Target, a DUF7848 domain-containing protein from an unclassified Streptomyces (possibly a single domain of it): MTAPVDVPVTHRIGPHPQGETVATAHCLDGGCGWETPPSAQPPGVNVECLAHTVETGHDTFAVTVECVALVTDGPR

Starting design, a 94-residue minibinder: SSKEISIRTTTFIASPSKIDKVIDVAIKEYELDEETFREIIEEALEFVEENEGEYYVRLPNEPGHELAVRYDGGIYTITVAKFKPRKKKKKKKQ

Predicted complex (target, then binder):
Amino acid sequence: MTAPVDVPVTHRIGPHPQGETVATAHCLDGGCGWETPPSAQPPGVNVECLAHTVETGHDTFAVTVECVALVTDGPR
Amino acid sequence: SSKEISIRTTTFIASPSKIDKVIDVAIKEYELDEETFREIIEEALEFVEENEGEYYVRLPNEPGHELAVRYDGGIYTITVAKFKPRKKKKKKKQ
């Protein structure tokens, strides 16, 4: 996979040390309204979406992850 | 020096029959310009349908927004990301 990197040139992109990652998902099938609770673990949200598909046949989701990243420039 | 940025990423997972709904939701959620986004997403969808790859672009009239589209196994994965400086962190004076 090749993506243009808008990530800063230094390599300290990731969750802030204070762990402020929040993931949620909601089903976009009409009338369903299913959502996950907020989770600090995005892969767990994807697993819940798969389980929802198994149970209902719904296959359309929006999975949102919001985090704060720390961008560090080293001197040099 | 350290800078904090806020990253919000929404990945839409949709079959082809649900693409119009996903486009509508993305436009509303990220407050995107509808005409510009529809032109870009249509180009991306055509690309990934003909190629087994990922289409990636910075949205030209939407500062700090990126779009990625993938089509695999009959399912589209459409990702919209928004980057902005974080203002929530407050540094207390000691």
């Amino acid at each position: 996979m090749t993506a243009p990197v808008d990530v800063p040139v230094t390599h300290r992109i990731g969750p802030h040390p204070q762990g402020e990652t929040v993931a949620t998902a909601h089903c976009l099938d009409g009338g369903c309204g299913w959502e996950t609770p907020p989770s600090a673990q995005p892969p767990g949200v994807n697993v819940e979406c798969l389980a929802h598909t198994v149970e209902t046949g719904h296959d359309t989701f929006a999975v949102t992850v919001e985090c704060v990243a720390l961008v560090t420039d080293g001197p040099r | 020096s350290s800078k904090e940025i806020s990253i919000r990423t929404t990945t839409f997972i949709a079959s082809p029959s649900k693409i119009d709904k996903v486009i509508d939701v993305a436009i509303k959620e990220y407050e995107l310009d509808e005409e510009t986004f529809r032109e870009i997403i249509e180009e991306a969808l055509e690309f990934v349908e003909e190629n087994e790859g990922e289409y990636y672009v910075r949205l030209p009239n939407e500062p700090g927004h990126e779009l990625a589209v993938r089509y695999d196994g009959g399912i589209y994965t459409i990702t919209v990301a928004k980057f902005k400086p974080r203002k929530k962190k407050k540094k207390k004076k000691q």

The site centres on a target strand running from Phe61 to Asp73, with His16, Leu28, Asp29, Asp59 and Thr60 in nearby loops. The binder's first strand pairs with this strand through backbone hydrogen bonds, while the following loop and first helix reach the target's loops.

All structures and binding effects here are computed, not measured. Each candidate adds mutations to the reference, the best design so far. Mutations are always in the binder.

## Candidate 1

Q: What do Ser2→Asn and Lys3→Tyr do to the starting design?

A: The modelled interface improves. Near the start of the binder's first strand, Asn2 rests against target Thr72, which serine only grazed. Tyr3 keeps the backbone hydrogen bond to target Val71 and adds side-chain packing there. An aromatic ring plausibly suits that nonpolar surface, though either mutation could supply the gain. Both carry forward into the new reference.

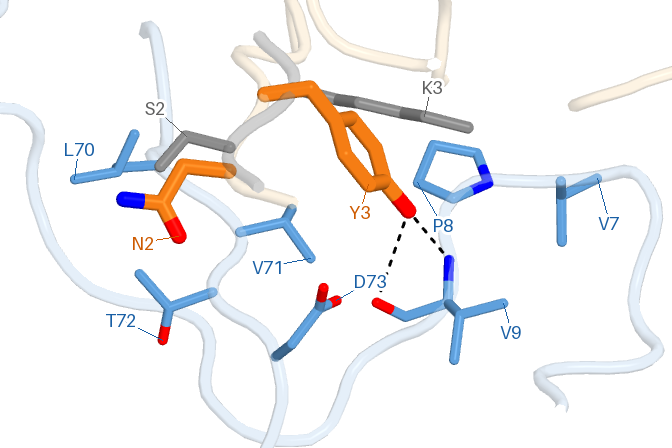
Lys3→Tyr and Ser2→Asn near target Val71 and Thr72, with old side chains gray, new ones orange and target residues blue. These views use one predicted model apiece and draw its polar contacts as dashes; a bond that most other predictions lack is treated as absent in the text.

## Candidate 2

Q: How does the design fare with Arg8→Glu and Ser15→Phe?

A: The pair is predicted to impair binding severely. On the first strand, Arg8 forms a salt bridge with target Glu66; glutamate loses it and brings like charges together. In the loop, Phe15 sets a nonpolar ring against target Asp59. Either mismatch could contribute, and the reference stays.

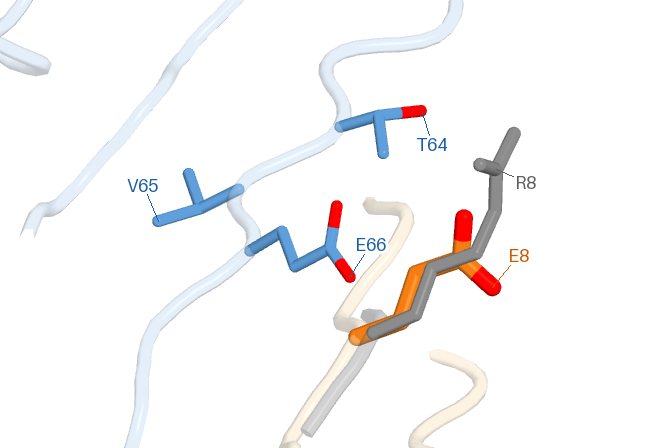
Arg8→Glu beside target Thr64, Val65 and Glu66.

## Candidate 3

Q: What follows from Ile7→Glu with Arg86→Asn?

A: The modelled interface deteriorates, so neither is kept. Glu7 retains the backbone bond and packing with target Cys67, and loop residue Asn86 still touches target Val68. The contacts offer little explanation, although a charge may fit poorly where isoleucine lay against cysteine.

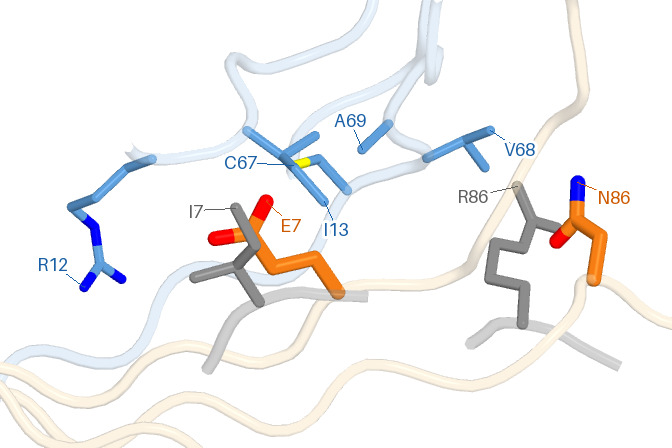
Ile7→Glu and Arg86→Asn near target Cys67 and Val68.

## Candidate 4

Q: Do Ile5→Phe and Val22→Ile change the prediction?

A: Yes, the modelled interface deteriorates sharply. Phe5 meets target Ala69 and Val71 as isoleucine did, and helix residue 22 remains at the fringe of target Leu28 and Thr60. Both side chains grow, so crowding is possible, but the contacts reveal no cause. The reference stands.

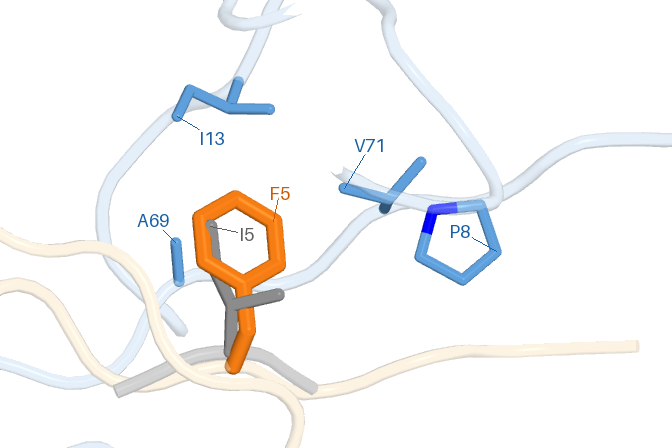
Ile5→Phe beside target Ala69 and Val71.

## Candidate 5

Q: What happens with Ile5→Asp and Ile13→Gly?

A: They are predicted to impair binding greatly and are dropped. Asp5 loses the nonpolar packing on target Ala69 and Val71. Gly13, a poor strand former, loses the backbone bond to target Phe61. The binder shifts, making some new contacts but breaking the Tyr3 bond to target Val71 and the Glu4 bond to target His16. Both ends of the strand pairing appear to loosen.

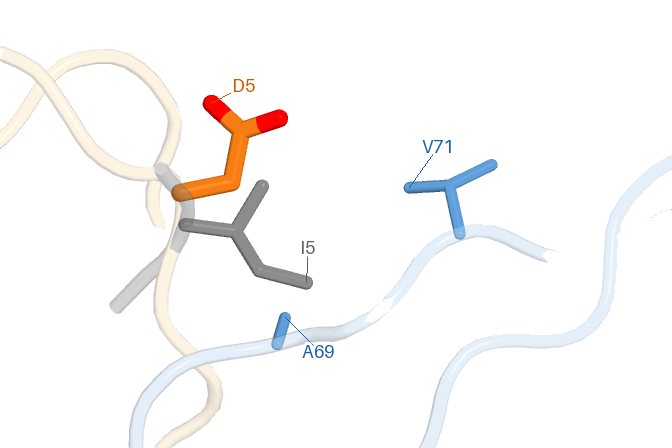
Ile5→Asp near target Ala69 and Val71, with the old binder laid onto the new pose.

## Candidate 6

Q: How do Glu4→Ile and Thr11→Ser compare with the reference?

A: The modelled interface holds about steady. Ile4 cannot hydrogen-bond to target His16 as glutamate does, but still lies against it. Ser11 preserves the backbone bond to target Val63. The His16 hydrogen bond therefore seems dispensable. With no gain, the reference remains.

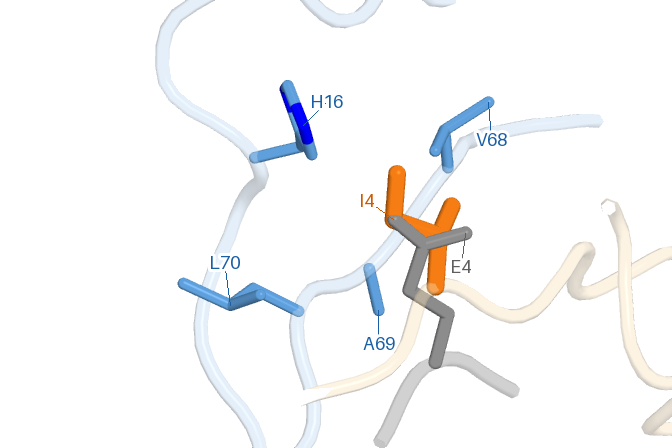
Glu4→Ile beside target His16 and Val68.

## Candidate 7

Q: What is the effect of Glu4→Asp and Ile7→Thr?

A: The combination is predicted to impair binding and is set aside. The shorter Asp4 keeps the hydrogen bond to target His16 but packs against target Val68 instead. Thr7 keeps its backbone bond to target Cys67 while losing side-chain contact. As in candidate 3, a more polar residue 7 accompanies a loss, though again not alone.

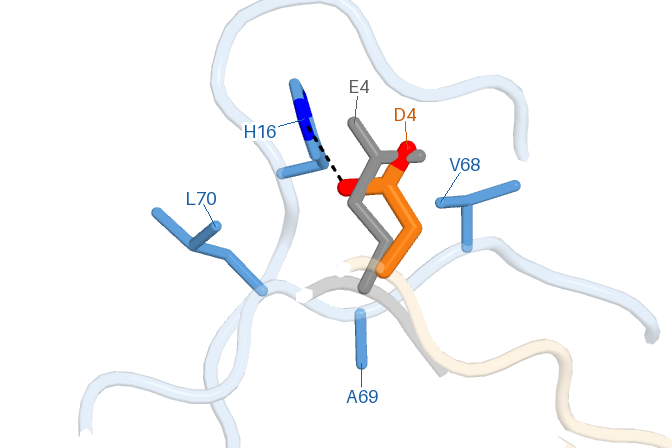
Glu4→Asp near target His16 and Val68.

## Candidate 8

Q: Where do Ala14→Glu and Val22→Thr leave the design?

A: The modelled interface deteriorates markedly, and the reference is retained. At the end of the first strand, Ala14 only brushes target Thr60, whereas glutamate presses against it, bringing a negative charge towards an acidic loop. Thr22 loses valine's faint contact with Thr60 and makes the helix more polar. Their effects cannot be separated.

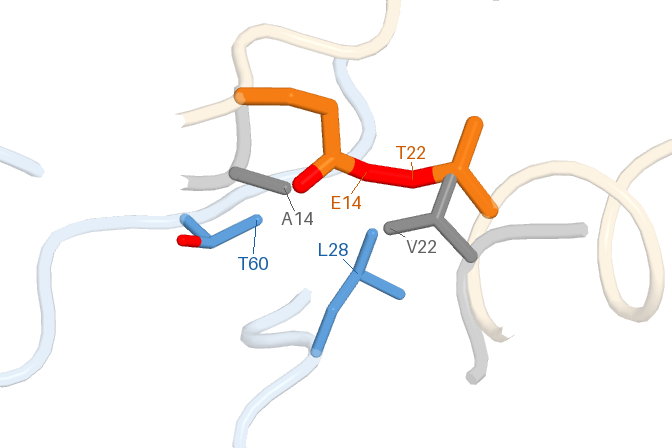
Ala14→Glu and Val22→Thr near target Leu28 and Thr60.

## Candidate 9

Q: What comes of Tyr3→Trp and Lys18→Glu?

A: These mutations are predicted to impair binding, and neither carries forward. Trp3 keeps the backbone bond to target Val71 but loses tyrosine's packing. Loop residue Glu18 still meets target Thr60, but lysine's salt bridge to target Asp29 is gone. Reversing a charge beside this acidic patch is a plausible cost.

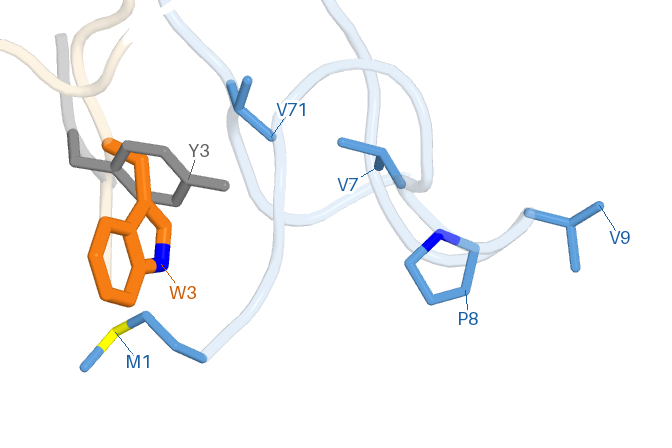
Tyr3→Trp near target Pro8, Val9 and Val71.

## Candidate 10

Q: How does the interface respond to Tyr3→Leu and Glu29→Asp?

A: Predicted binding is essentially unchanged, as is the reference. Leu3 keeps the backbone bond to target Val71 without packing there. Shortening the binder's helix residue 29 removes its hydrogen bond to target Thr64. Neither contact appears essential, which cautions against crediting the tyrosine ring for candidate 1.

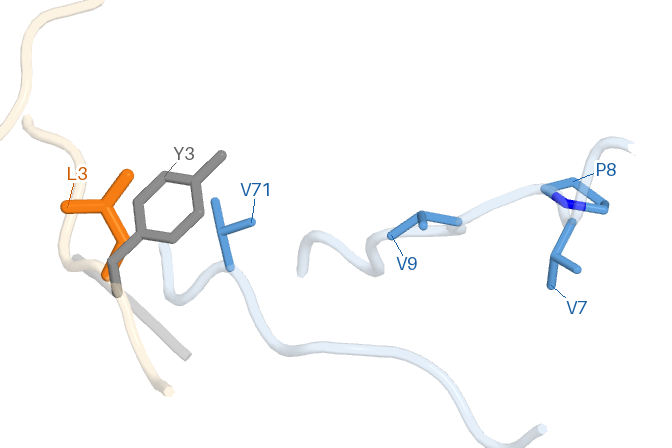
Tyr3→Leu near target Pro8, Val9 and Val71.

## Candidate 11

Q: What do Ser15→Arg and Lys21→Ile bring?

A: They are predicted to improve binding. Ser15 hardly reaches target Asp59, whereas the long, positive arginine forms a salt bridge with it. Helix residue 21 only skims target Leu28, before and after. The salt bridge is the likelier explanation, although it is not tested alone. Both mutations enter the new reference.

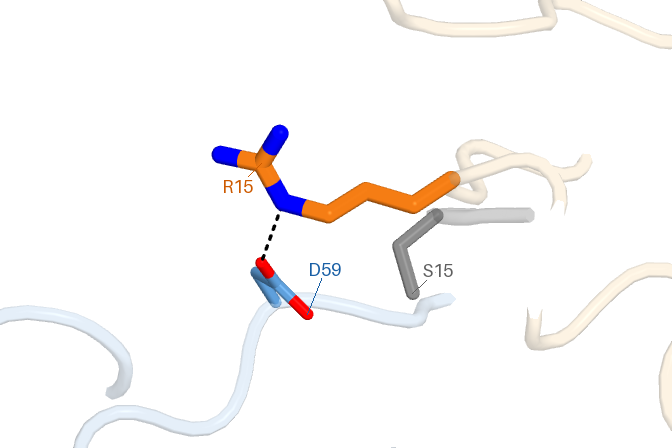
Ser15→Arg beside target Asp59.

## Candidate 12

Q: What results from Thr9→Ser and Lys89→Ile?

A: The modelled interface stays much the same, and the reference is kept. Ser9 maintains the backbone bond to target Val65, which needs no particular side chain. Residue 89, in the binder's tail, has no lasting target contact in either form.

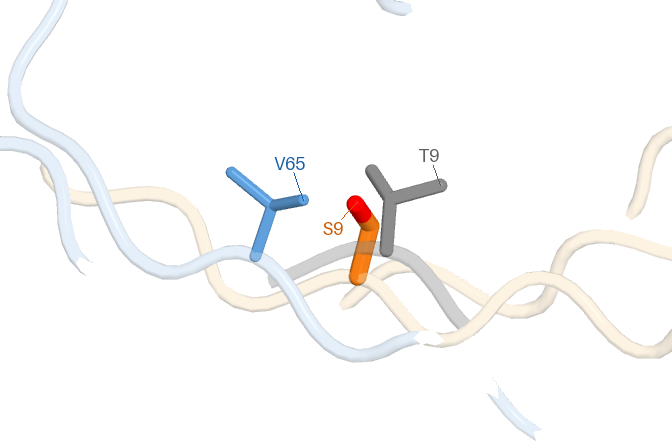
Thr9→Ser beside target Val65.

## Candidate 13

Q: What about Arg58→Glu together with Glu66→Phe?

A: Predicted binding hardly moves, so neither is adopted. These residues sit on the binder's second and third strands and make no steady contact with the target before or after, which probably explains why such large chemical changes pass unnoticed.

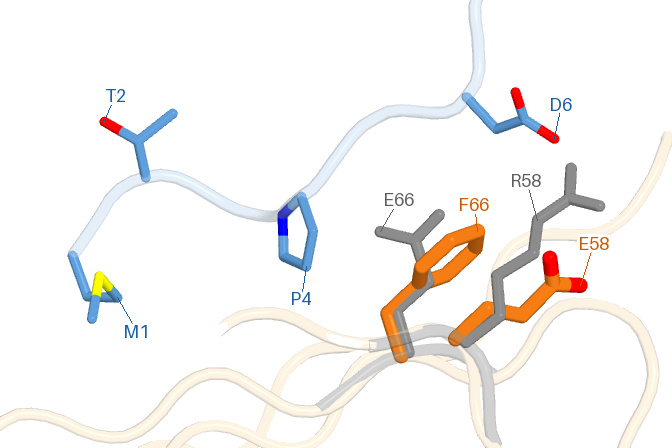
Arg58→Glu and Glu66→Phe with target Met1, Thr2, Pro4 and Asp6.

## Candidate 14

Q: How do Ile7→Val and Thr9→Ser turn out?

A: The modelled interface is about level with the reference, which stays. The backbone bonds to target Cys67 and Val65 persist, and Val7 packs against Cys67, as Ile7 in the current reference does not. Set beside the glutamate and threonine candidates, this suggests that position 7 prefers a nonpolar side chain.

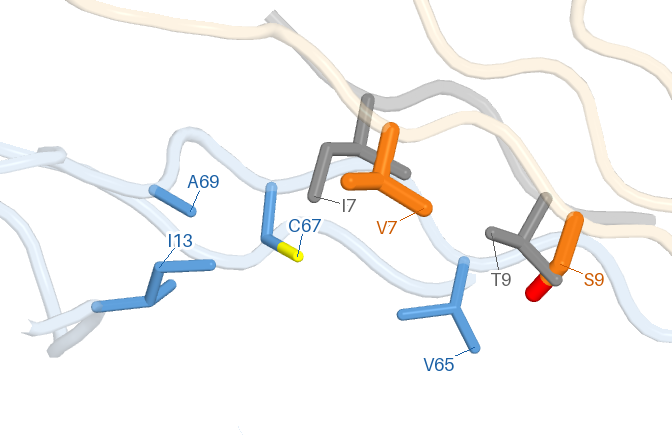
Ile7→Val and Thr9→Ser near target Val65 and Cys67.

## Candidate 15

Q: What do Tyr56→Glu and Arg86→Leu do?

A: They leave predicted binding about where it was and are not retained. Residue 56, on the second strand, has no stable target contact either way. Leu86 lies against target Val68 just as arginine does, so this contact apparently needs no positive charge.

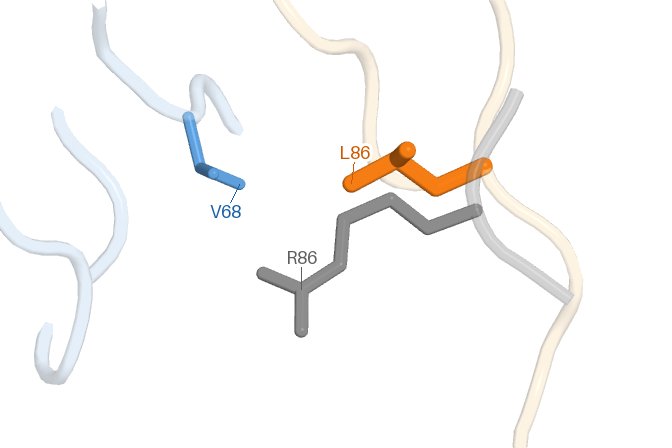
Arg86→Leu beside target Val68.

## Candidate 16

Q: What is predicted for Ile13→Val and Glu66→Ser?

A: The modelled interface shows no real change, and the reference holds. Valine, branched and strand-favoring like isoleucine, keeps the backbone bond to target Phe61 that glycine lost in candidate 5. Binder residue 66 again makes no steady target contact.

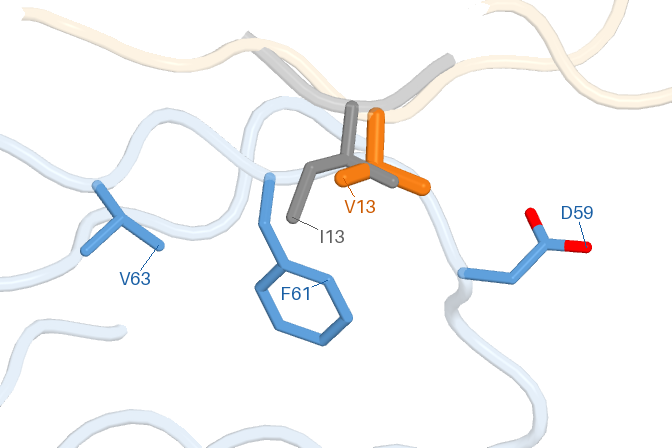
Ile13→Val near target Phe61 and Val63.

## Candidate 17

Q: How does the design respond to Tyr3→Phe and Ala14→Gln?

A: The modelled interface deteriorates steeply, so both are discarded. Phe3 preserves tyrosine's backbone bond and packing with target Val71. Gln14 pushes against target Thr60, as glutamate did in candidate 8. Since glutamine is neutral, size may be the shared problem, although neither mutation at 14 is tested alone.

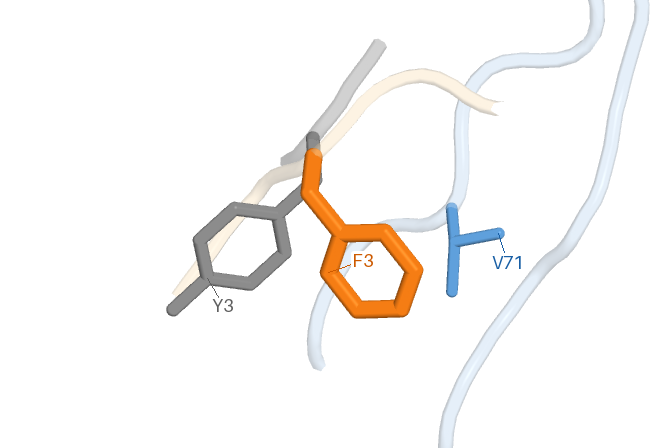
Tyr3→Phe beside target Val71.

## Candidate 18

Q: What follows from Phe12→Val and Ile13→Val?

A: The pair is predicted to impair binding, leaving the reference in place. Val12 still meets target Leu28 and Ala62 and also touches Phe61, but Val13 loses its backbone bond to Phe61. Because Ile13→Val is tolerated in candidate 16, suspicion falls on removing the Phe12 ring, which may steady this end of the strand.

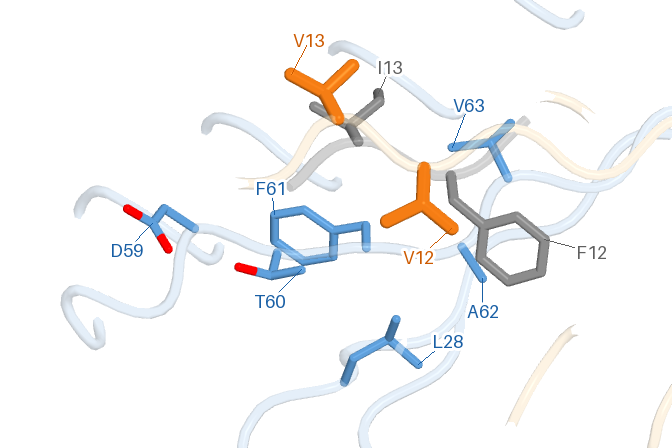
Phe12→Val and Ile13→Val near target Leu28, Phe61 and Ala62.

## The final design

Candidate 11 is the best overall, carrying Ser2→Asn, Lys3→Tyr, Ser15→Arg and Lys21→Ile. Its interface is confidently predicted and improves on that of the starting design.

Final sequence: SNYEISIRTTTFIARPSKIDIVIDVAIKEYELDEETFREIIEEALEFVEENEGEYYVRLPNEPGHELAVRYDGGIYTITVAKFKPRKKKKKKKQ

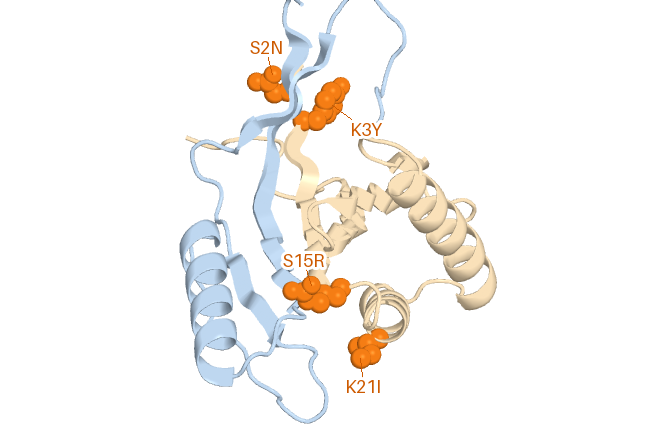
The whole final complex, with the target pale blue, the binder pale orange and side chains that differ from the start as orange spheres.

## What this target wants

The predictions favor an unbroken strand pairing, with binder positions 3, 5, 7, 9, 11 and 13 bonded through the backbone to target Val71, Ala69, Cys67, Val65, Val63 and Phe61. Preferred side chains are isoleucine at 5, isoleucine or valine at 7 and 13, and phenylalanine at 12, against target Leu28 and Ala62. Asn2 with Tyr3 does well, though leucine also serves at 3, and serine is tolerated at 9 and 11.

They also favor positive residues facing the target's acids: Arg8 at Glu66, Arg15 at Asp59 and Lys18 at Asp29.

Because mutations come in pairs, the warnings remain inferences. The predictions argue against acidic residues at 8 and 18, phenylalanine or aspartate at 5, polar residues at 7, a small side chain at 12, glycine at 13 and long side chains in place of Ala14. Val22 is safest left alone, as both replacements accompany large predicted losses.